Client: How does a small helical binder grip a site where acidic loops and exposed backbone lie beside greasy strand residues? My target is the DUF4136 domain-containing protein from a Zoogloea species.

The target sequence is: MLILTTASSAACTGSQDENFDTFFARFSTSMSFALSRMPPVVPSSRVVDGKDEPVTVQTRTSRAEFRRAGTLESQMRRNGLKAQKVRESATVVEVVIVRPDTDWQVSYSFGLKARCWYLRRIDDPSL

My starting minibinder, 71 residues long, is: VEEEFEELFEQFLEEFKHPPPPASIDPRPLREFDREAQSALYRIYKKYGLSRGEYDALKRRFFQLRAARLA

Backbone model:
């Protein structure tokens, strides 16, 4: 039995940039992989009611909170959600998870770092 | 409130009198409109001093009507 595991971030040893669509499919379906591709605390935001305008509040999403919510695939299946790429460049991809026909959404922003994709931010603009 | 809600929905009907591309192909036109609509609904909420429950109901009503139109 291996005392030392080598499974984390193995895809980051390639000579080419990781394909985002392949990364996102794996990120969405495997909790252990998803946790390996985010910092211990993900910078986040949410929107709260303000006096005249909604107010964006900076907050944090821990790996434990992410784990409790379940994988993105399970959340989408359970709640009838869809993923949409809304911004895509060579080094940044923003995916929005929406409940169709409502104003509910959550944004997941990914960045390319050392040829591999990582979750950088979670933003909830829903009031 | 009802007059401004109806004006907002008429703006939607005018902007999308020609069907947009499916969101799976290009989500941006509907996303941009929805962002503007949410802002307008928030202004109605504050202008008329609605309760949070009334605001939530106003949003649900708008997006249900929008969904029915695009179906």
């Amino acid at each position: 039995m291996l005392i030392l595991t080598t499974a984390s971030s193995a895809a980051c040893t390639g000579s080419q940039d990781e394909n985002f669509d392949t990364f996102f499919a794996r990120f969405s379906t495997s909790m252990s992989f998803a946790l390996s591709r985010m910092p211990p605390v993900v910078p986040s935001s949410r929107v709260v009611d303000g006096k005249d305008e909604p107010v964006t509040v900076q907050t944090r999403t821990s790996r434990a909170e992410f784990r409790r919510a379940g994988t993105l695939e399970s959340q989408m299946r359970r709640n009838g959600l869809k993923a949409q790429k809304v911004r895509e460049s060579a080094t940044v991809v923003e995916v929005v998870i929406v409940r169709p026909d409502t104003d509910w959404q959550v944004s997941y922003s990914f960045g390319l770092k050392a040829r591999c994709w990582y979750l950088r931010r979670i933003d909830d603009p829903s009031l | 409130v009802e007059e401004e809600f109806e004006e907002l929905f008429e703006q939607f009907l005018e902007e999308f009198k020609h069907p947009p591309p499916p969101a799976s192909i290009d989500p941006r036109p509907l996303r941009e409109f929805d962002r503007e609509a949410q802002s307008a609904l928030y202004r109605i909420y504050k202008k008329y001093g609605l309760s949070r429950g009334e605001y939530d109901a106003l949003k649900r009503r708008f997006f249900q009507l929008r969904a029915a139109r695009l179906a």

Consultant: It has to replace the water it strips from polar groups while covering the nonpolar ones. Every structure here, and every verdict on binding, is computed rather than measured.

Client: Binder Y42, in helix 2, hydrogen-bonds to target D49 and the G50 backbone and packs against E53, P54 and L127. Could Y42F give a tighter hold?

Consultant: No, a far looser hold is predicted, with no reliable bound arrangement. Phenylalanine lacks the hydroxyl, which probably anchors the ring to this part of the target.

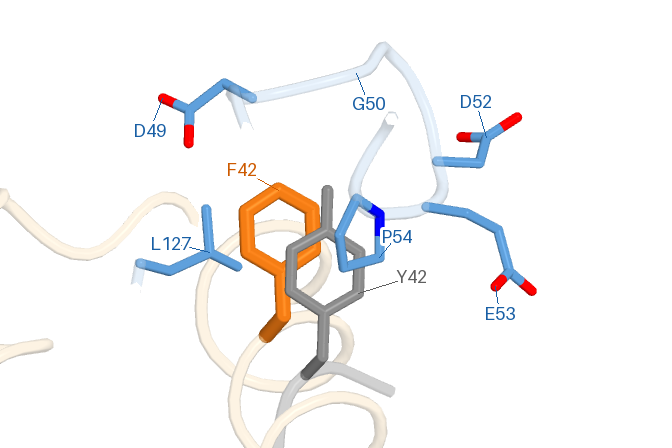
Y42F near target D49, G50, E53, P54 and L127, with the old side chain gray, the new one orange and target residues blue. Here and below, any dashes link polar atoms that lie close in one sampled model; only those that persist from model to model count as bonds in the text.

Client: Binder D34, also in helix 2, has no steady target contact. Does D34H help or hurt?

Consultant: It hurts predicted binding badly, leaving the binder's placement uncertain. The contacts don't explain why.

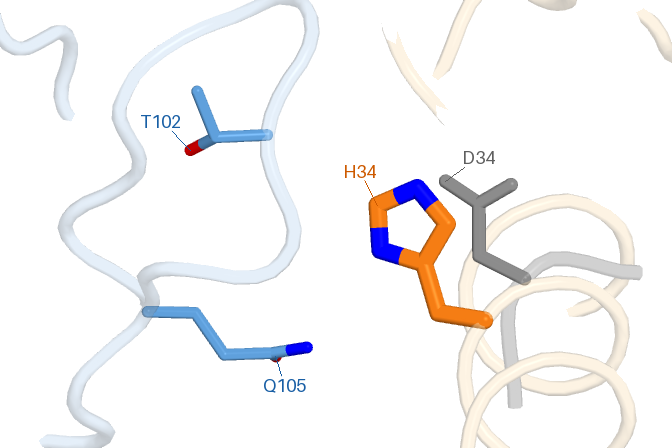
D34H with target T102 and Q105.

Client: In binder helix 3, Y55 rests on target L127, and F63 on T102 and D103. Is Y55F with F63Y harmful or helpful?

Consultant: Helpful, by prediction, so this becomes the working design. Y63 extends its contact to target D101, while F55 only grazes L127 and binder R52 stops packing there. Tyrosine's polar tip may suit the acidic loop, but neither substitution can be credited alone.

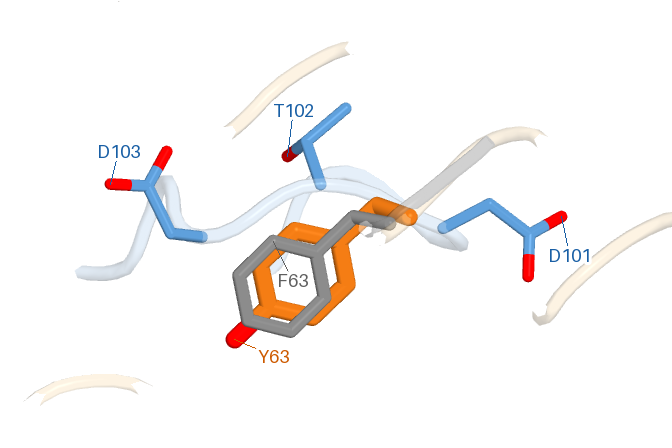
F63Y beside target D101, T102 and D103.

Client: D34 still has no regular partner. Could D34H tighten the hold in this background?

Consultant: No, the modelled hold is much looser, again without a dependable position on the target.

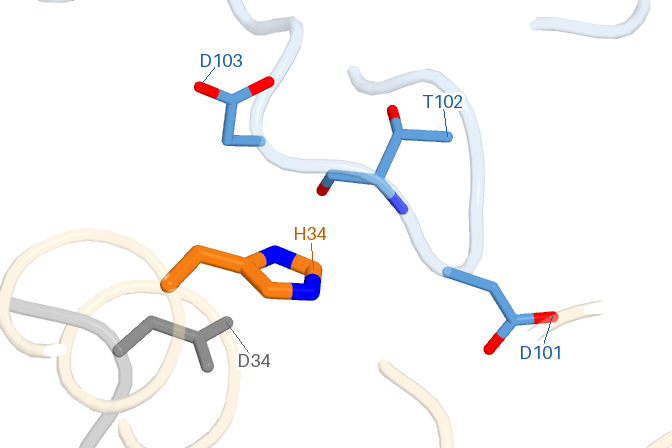
D34H with target D101, T102 and D103.

Client: Binder F5, in helix 1, makes no lasting contact with the target. Does F5V help or hurt?

Consultant: It helps in the prediction and joins the working design. V5 makes no contact either, but binder R28 now packs on target V86, R52 forms a salt bridge with D49, and F55 settles against L127. A smaller side chain may let the helices sit differently.

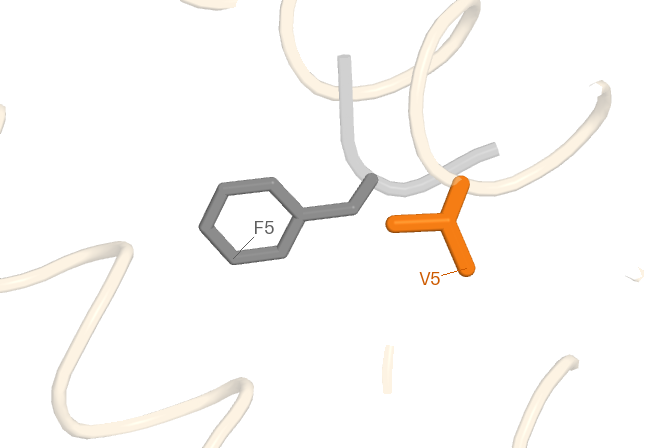
F5V, with no target residue near enough to draw.

Client: Binder F16 is another helix 1 residue off the interface. Is F16L harmful or helpful?

Consultant: Helpful, according to the computation, so the working design takes it too. L16 also stays off the target, and no change in contacts explains the gain. Leucine favors helices and might fit the binder's own fold better.

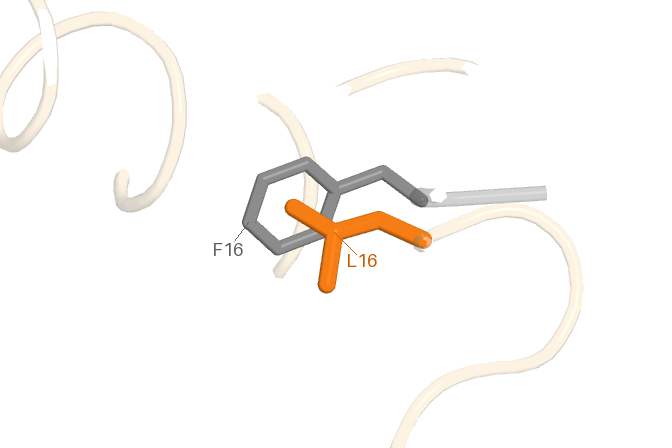
F16L, with no target residue in close range.

Client: Binder S39, in helix 2, just brushes target L127, and D34 has no steady partner. Could D34H plus S39K strengthen the grip?

Consultant: No, the predicted grip is far weaker, with no trustworthy complex. D34H does that alone, so we learn little about the lysine.

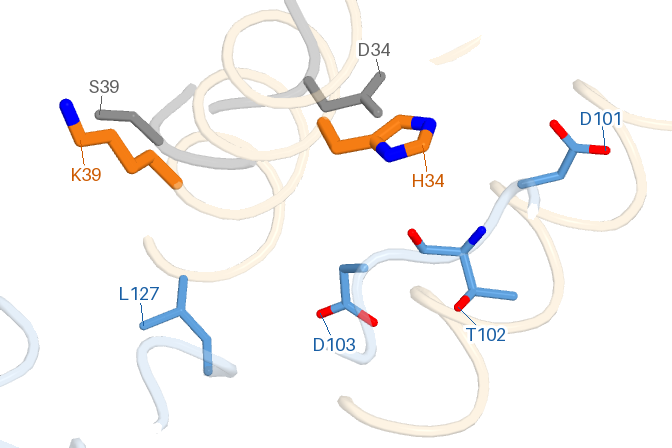
D34H and S39K with target D101, T102, D103 and L127.

Client: In the working design, Y42 keeps its bonds to target D49 and G50 and its packing on E53, P54 and L127. Does Y42F help or hurt here?

Consultant: It hurts the computed binding greatly. This time F42 still packs against all three residues, but both hydrogen bonds vanish. That suggests the ring alone cannot compensate for leaving target oxygens without their partner.

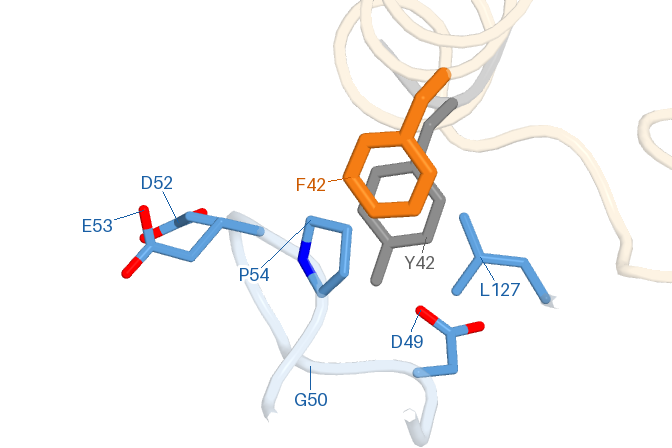
Y42F among target D49, G50, E53, P54 and L127.

Client: With helix 1 altered and D34 still free of steady contacts, is D34H by itself harmful or helpful?

Consultant: Very harmful, the prediction says, and the docking is again unresolved. Aspartate may support the binder's own structure, or histidine may be too bulky; the contacts can't decide.

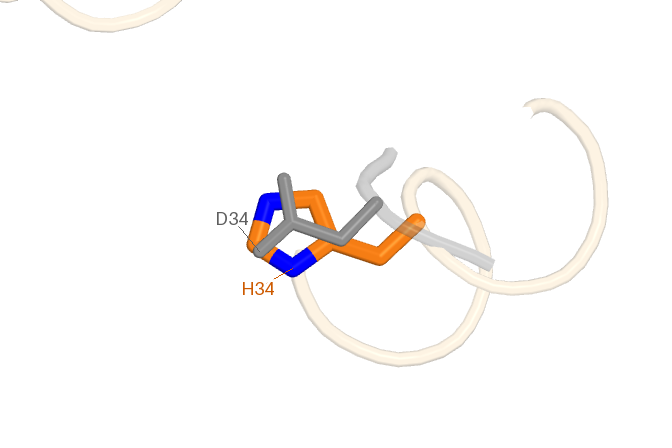
D34H, with no target residue close enough to show.

Client: Binder F12, in helix 1, has no consistent target contact. Could F12A give a firmer hold?

Consultant: No, a much looser one is expected, and no convincing complex emerges. Removing the whole ring may leave a cavity in the binder's core.

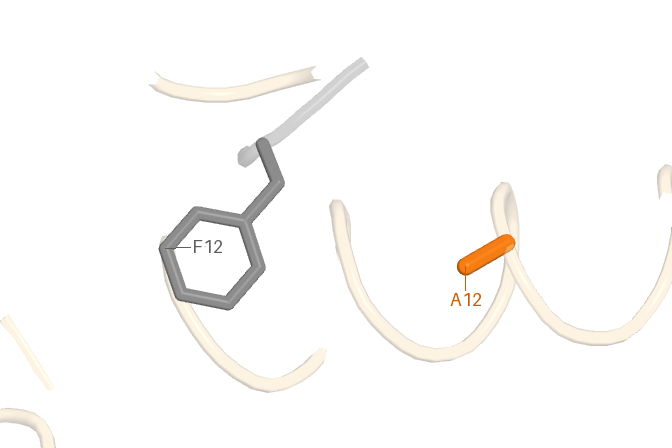
F12A laid onto the earlier design's pose, with no target residue nearby.

Client: Binder F33 sits in helix 2 without engaging the target. Does F33W help or hurt?

Consultant: It hurts, as modelled. W33 gains no contact, while binder R52 loses its salt bridge to target D49 and F55 its packing on L127. The larger ring perhaps nudges helix 3 out of place.

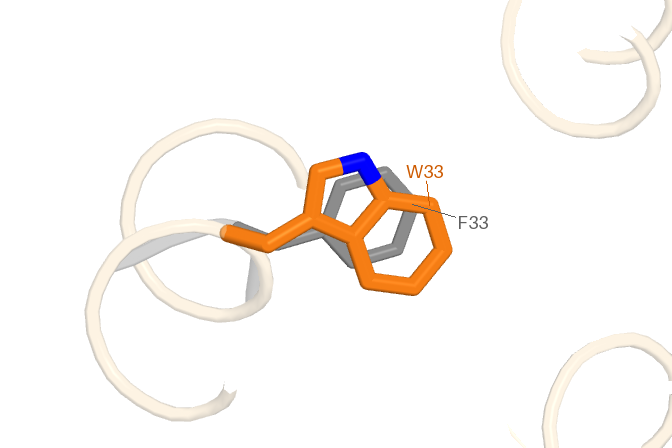
F33W, with no target residue within drawing range.

Client: Binder R28, in helix 2, lies against target V86. Is R28V harmful or helpful?

Consultant: Harmful, and by a wide predicted margin. V28 has no steady contact, binder P27 leaves target Q84, and R31 loses both its packing on V96 and its hydrogen bond to Q105. Valine is probably too short, and its branching suits helices poorly.

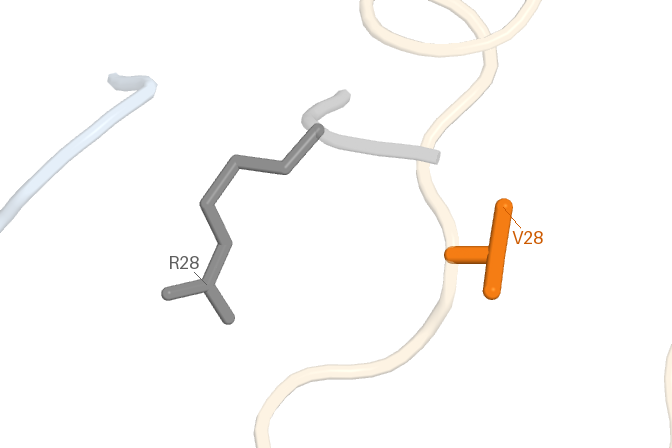
R28V, with the old binder laid onto the new pose and no target residue close by.

Client: S39 skims target L127, and binder Q64, in helix 3, has no stable contact. Could S39K with Q64E tighten the hold?

Consultant: No, the predicted hold is looser. Neither new side chain engages the target, so the added charges find no partner there. Which one causes the loss is unclear.

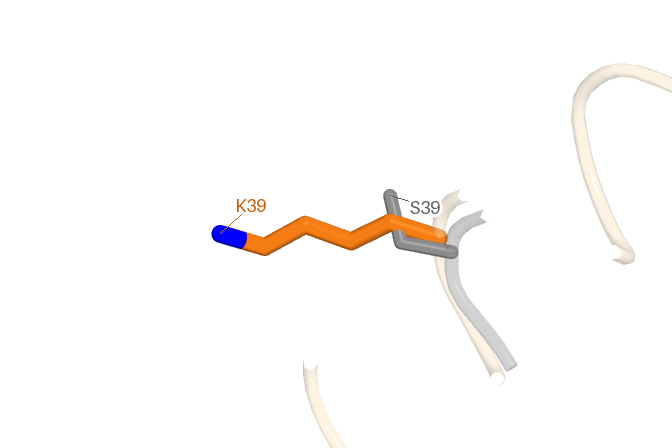
S39K, with no target residue near enough to appear.

Client: Back to R28 on target V86: does R28K help or hurt?

Consultant: It hurts severely in the model. K28 loses the V86 contact, and binder R31 comes off V96. Positive charge is evidently not enough. Arginine's reach and flat guanidinium group may cover the strand in a way neither lysine nor valine can.

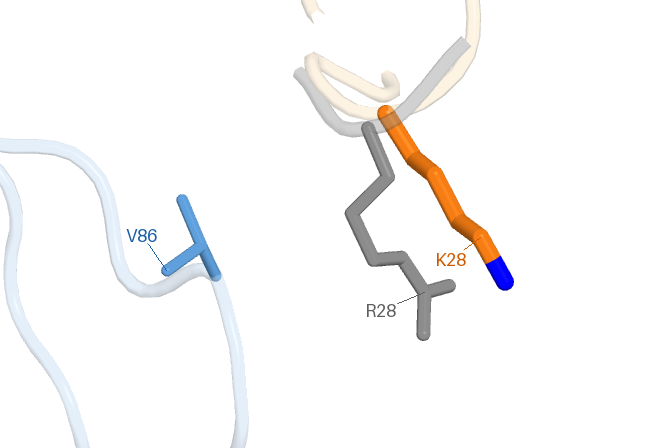
R28K beside target V86.

Client: Binder Y63 lies across target D101, T102 and D103. Is Y63R harmful or helpful?

Consultant: Strongly harmful, on the computed evidence. R63 keeps T102 and forms a salt bridge with D103, to which binder Q38 also gains a hydrogen bond. But binder positions 63, 66 and 67 all lose their contacts with D101, and Y42 comes off L127. A ring spanning the loop seems worth more than an extra charge pair.

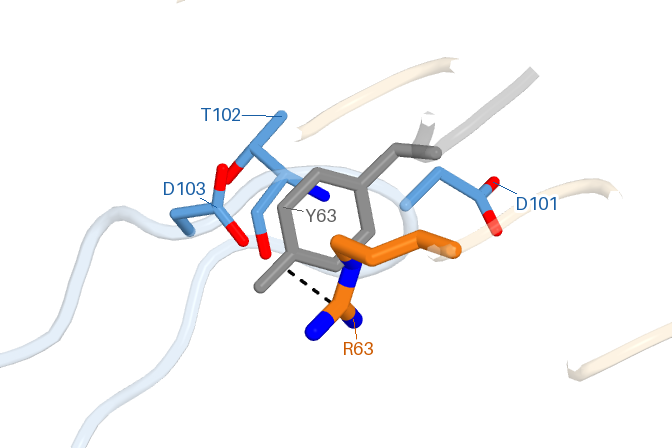
Y63R against target D101, T102 and D103.

Client: Binder K46, in helix 2, hydrogen-bonds to the target's G50 backbone, as does Y42 alongside its D49 bond and packing. Could Y42F with K46I improve the hold?

Consultant: No, it is predicted to be far looser, with no credible docking. Both side chains lose their hydrogen-bond donors, but Y42F is damaging enough alone that isoleucine's share is unknown.

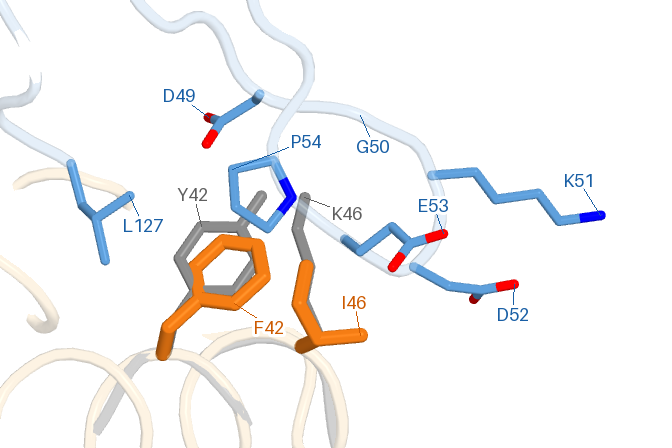
Y42F and K46I laid onto the earlier design's pose, near target D49, G50, K51, P54 and L127.

Client: Does Y42N help or hurt, given tyrosine's bonds to target D49 and G50 and its packing around P54?

Consultant: It sharply hurts expected binding, and the binder finds no clear seat. Asparagine can donate hydrogen bonds but likely cannot reach those partners or fill the ring's space.

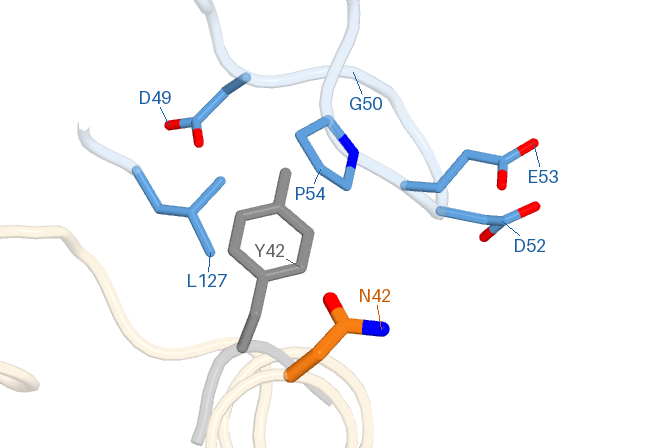
Y42N laid onto the earlier design's pose, near target D49, G50, E53, P54 and L127.

Client: Binder E32, in helix 2, lacks a steady target contact, while K46 bonds to the G50 backbone. Is E32D with K46I harmful or helpful?

Consultant: Very harmful, the model suggests, with no settled binding position. Isoleucine cannot make lysine's bond, and aspartate is a poorer helix former than glutamate. Either could be responsible.

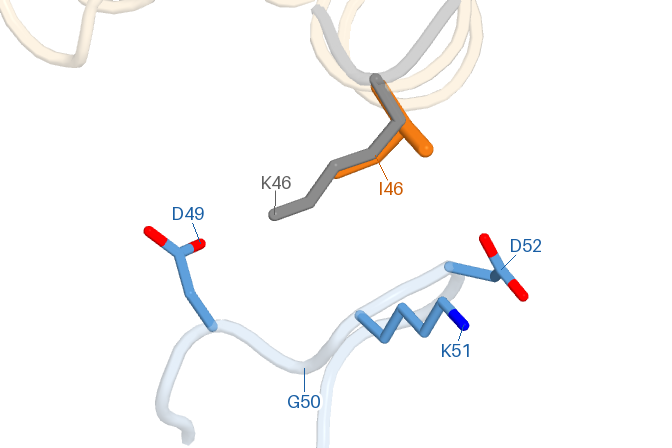
K46I laid onto the earlier design's pose, beside target D49, G50, K51 and D52.

Client: Which design comes out best overall?

Consultant: The one carrying F5V, F16L, Y55F and F63Y. It is predicted to bind far better than the start, with a confidently modelled interface.

Its sequence is: VEEEVEELFEQFLEELKHPPPPASIDPRPLREFDREAQSALYRIYKKYGLSRGEFDALKRRFYQLRAARLA

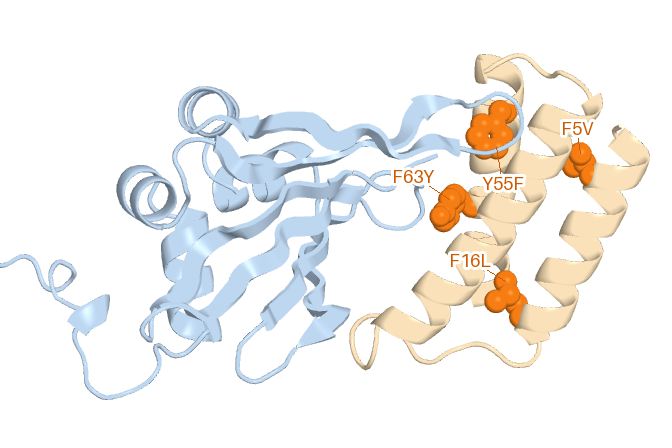
The final complex, with the target pale blue, the binder pale orange and side chains differing from the start as orange spheres.

Client: So what does this target want from a binder?

Consultant: The predictions favor tyrosine at binder position 42, offering both a ring for target E53, P54 and L127 and a hydroxyl for D49 and G50. Binder Y45, K46 and R52 add polar bonds in that region. Arginine is favored at 28, over target V86, with P27 and R31 alongside on the strands. At 63 they favor an aromatic ring across target D101 to D103, flanked by salt bridges from binder K59 and R66, while F55 covers L127.

Away from the interface, they favor smaller hydrophobic residues at binder positions 5 and 16, and keeping F12, F33 and D34. They argue against removing Y42's hydroxyl or ring, shortening R28, or trading the ring at 63 for a positive charge just because the loop is acidic.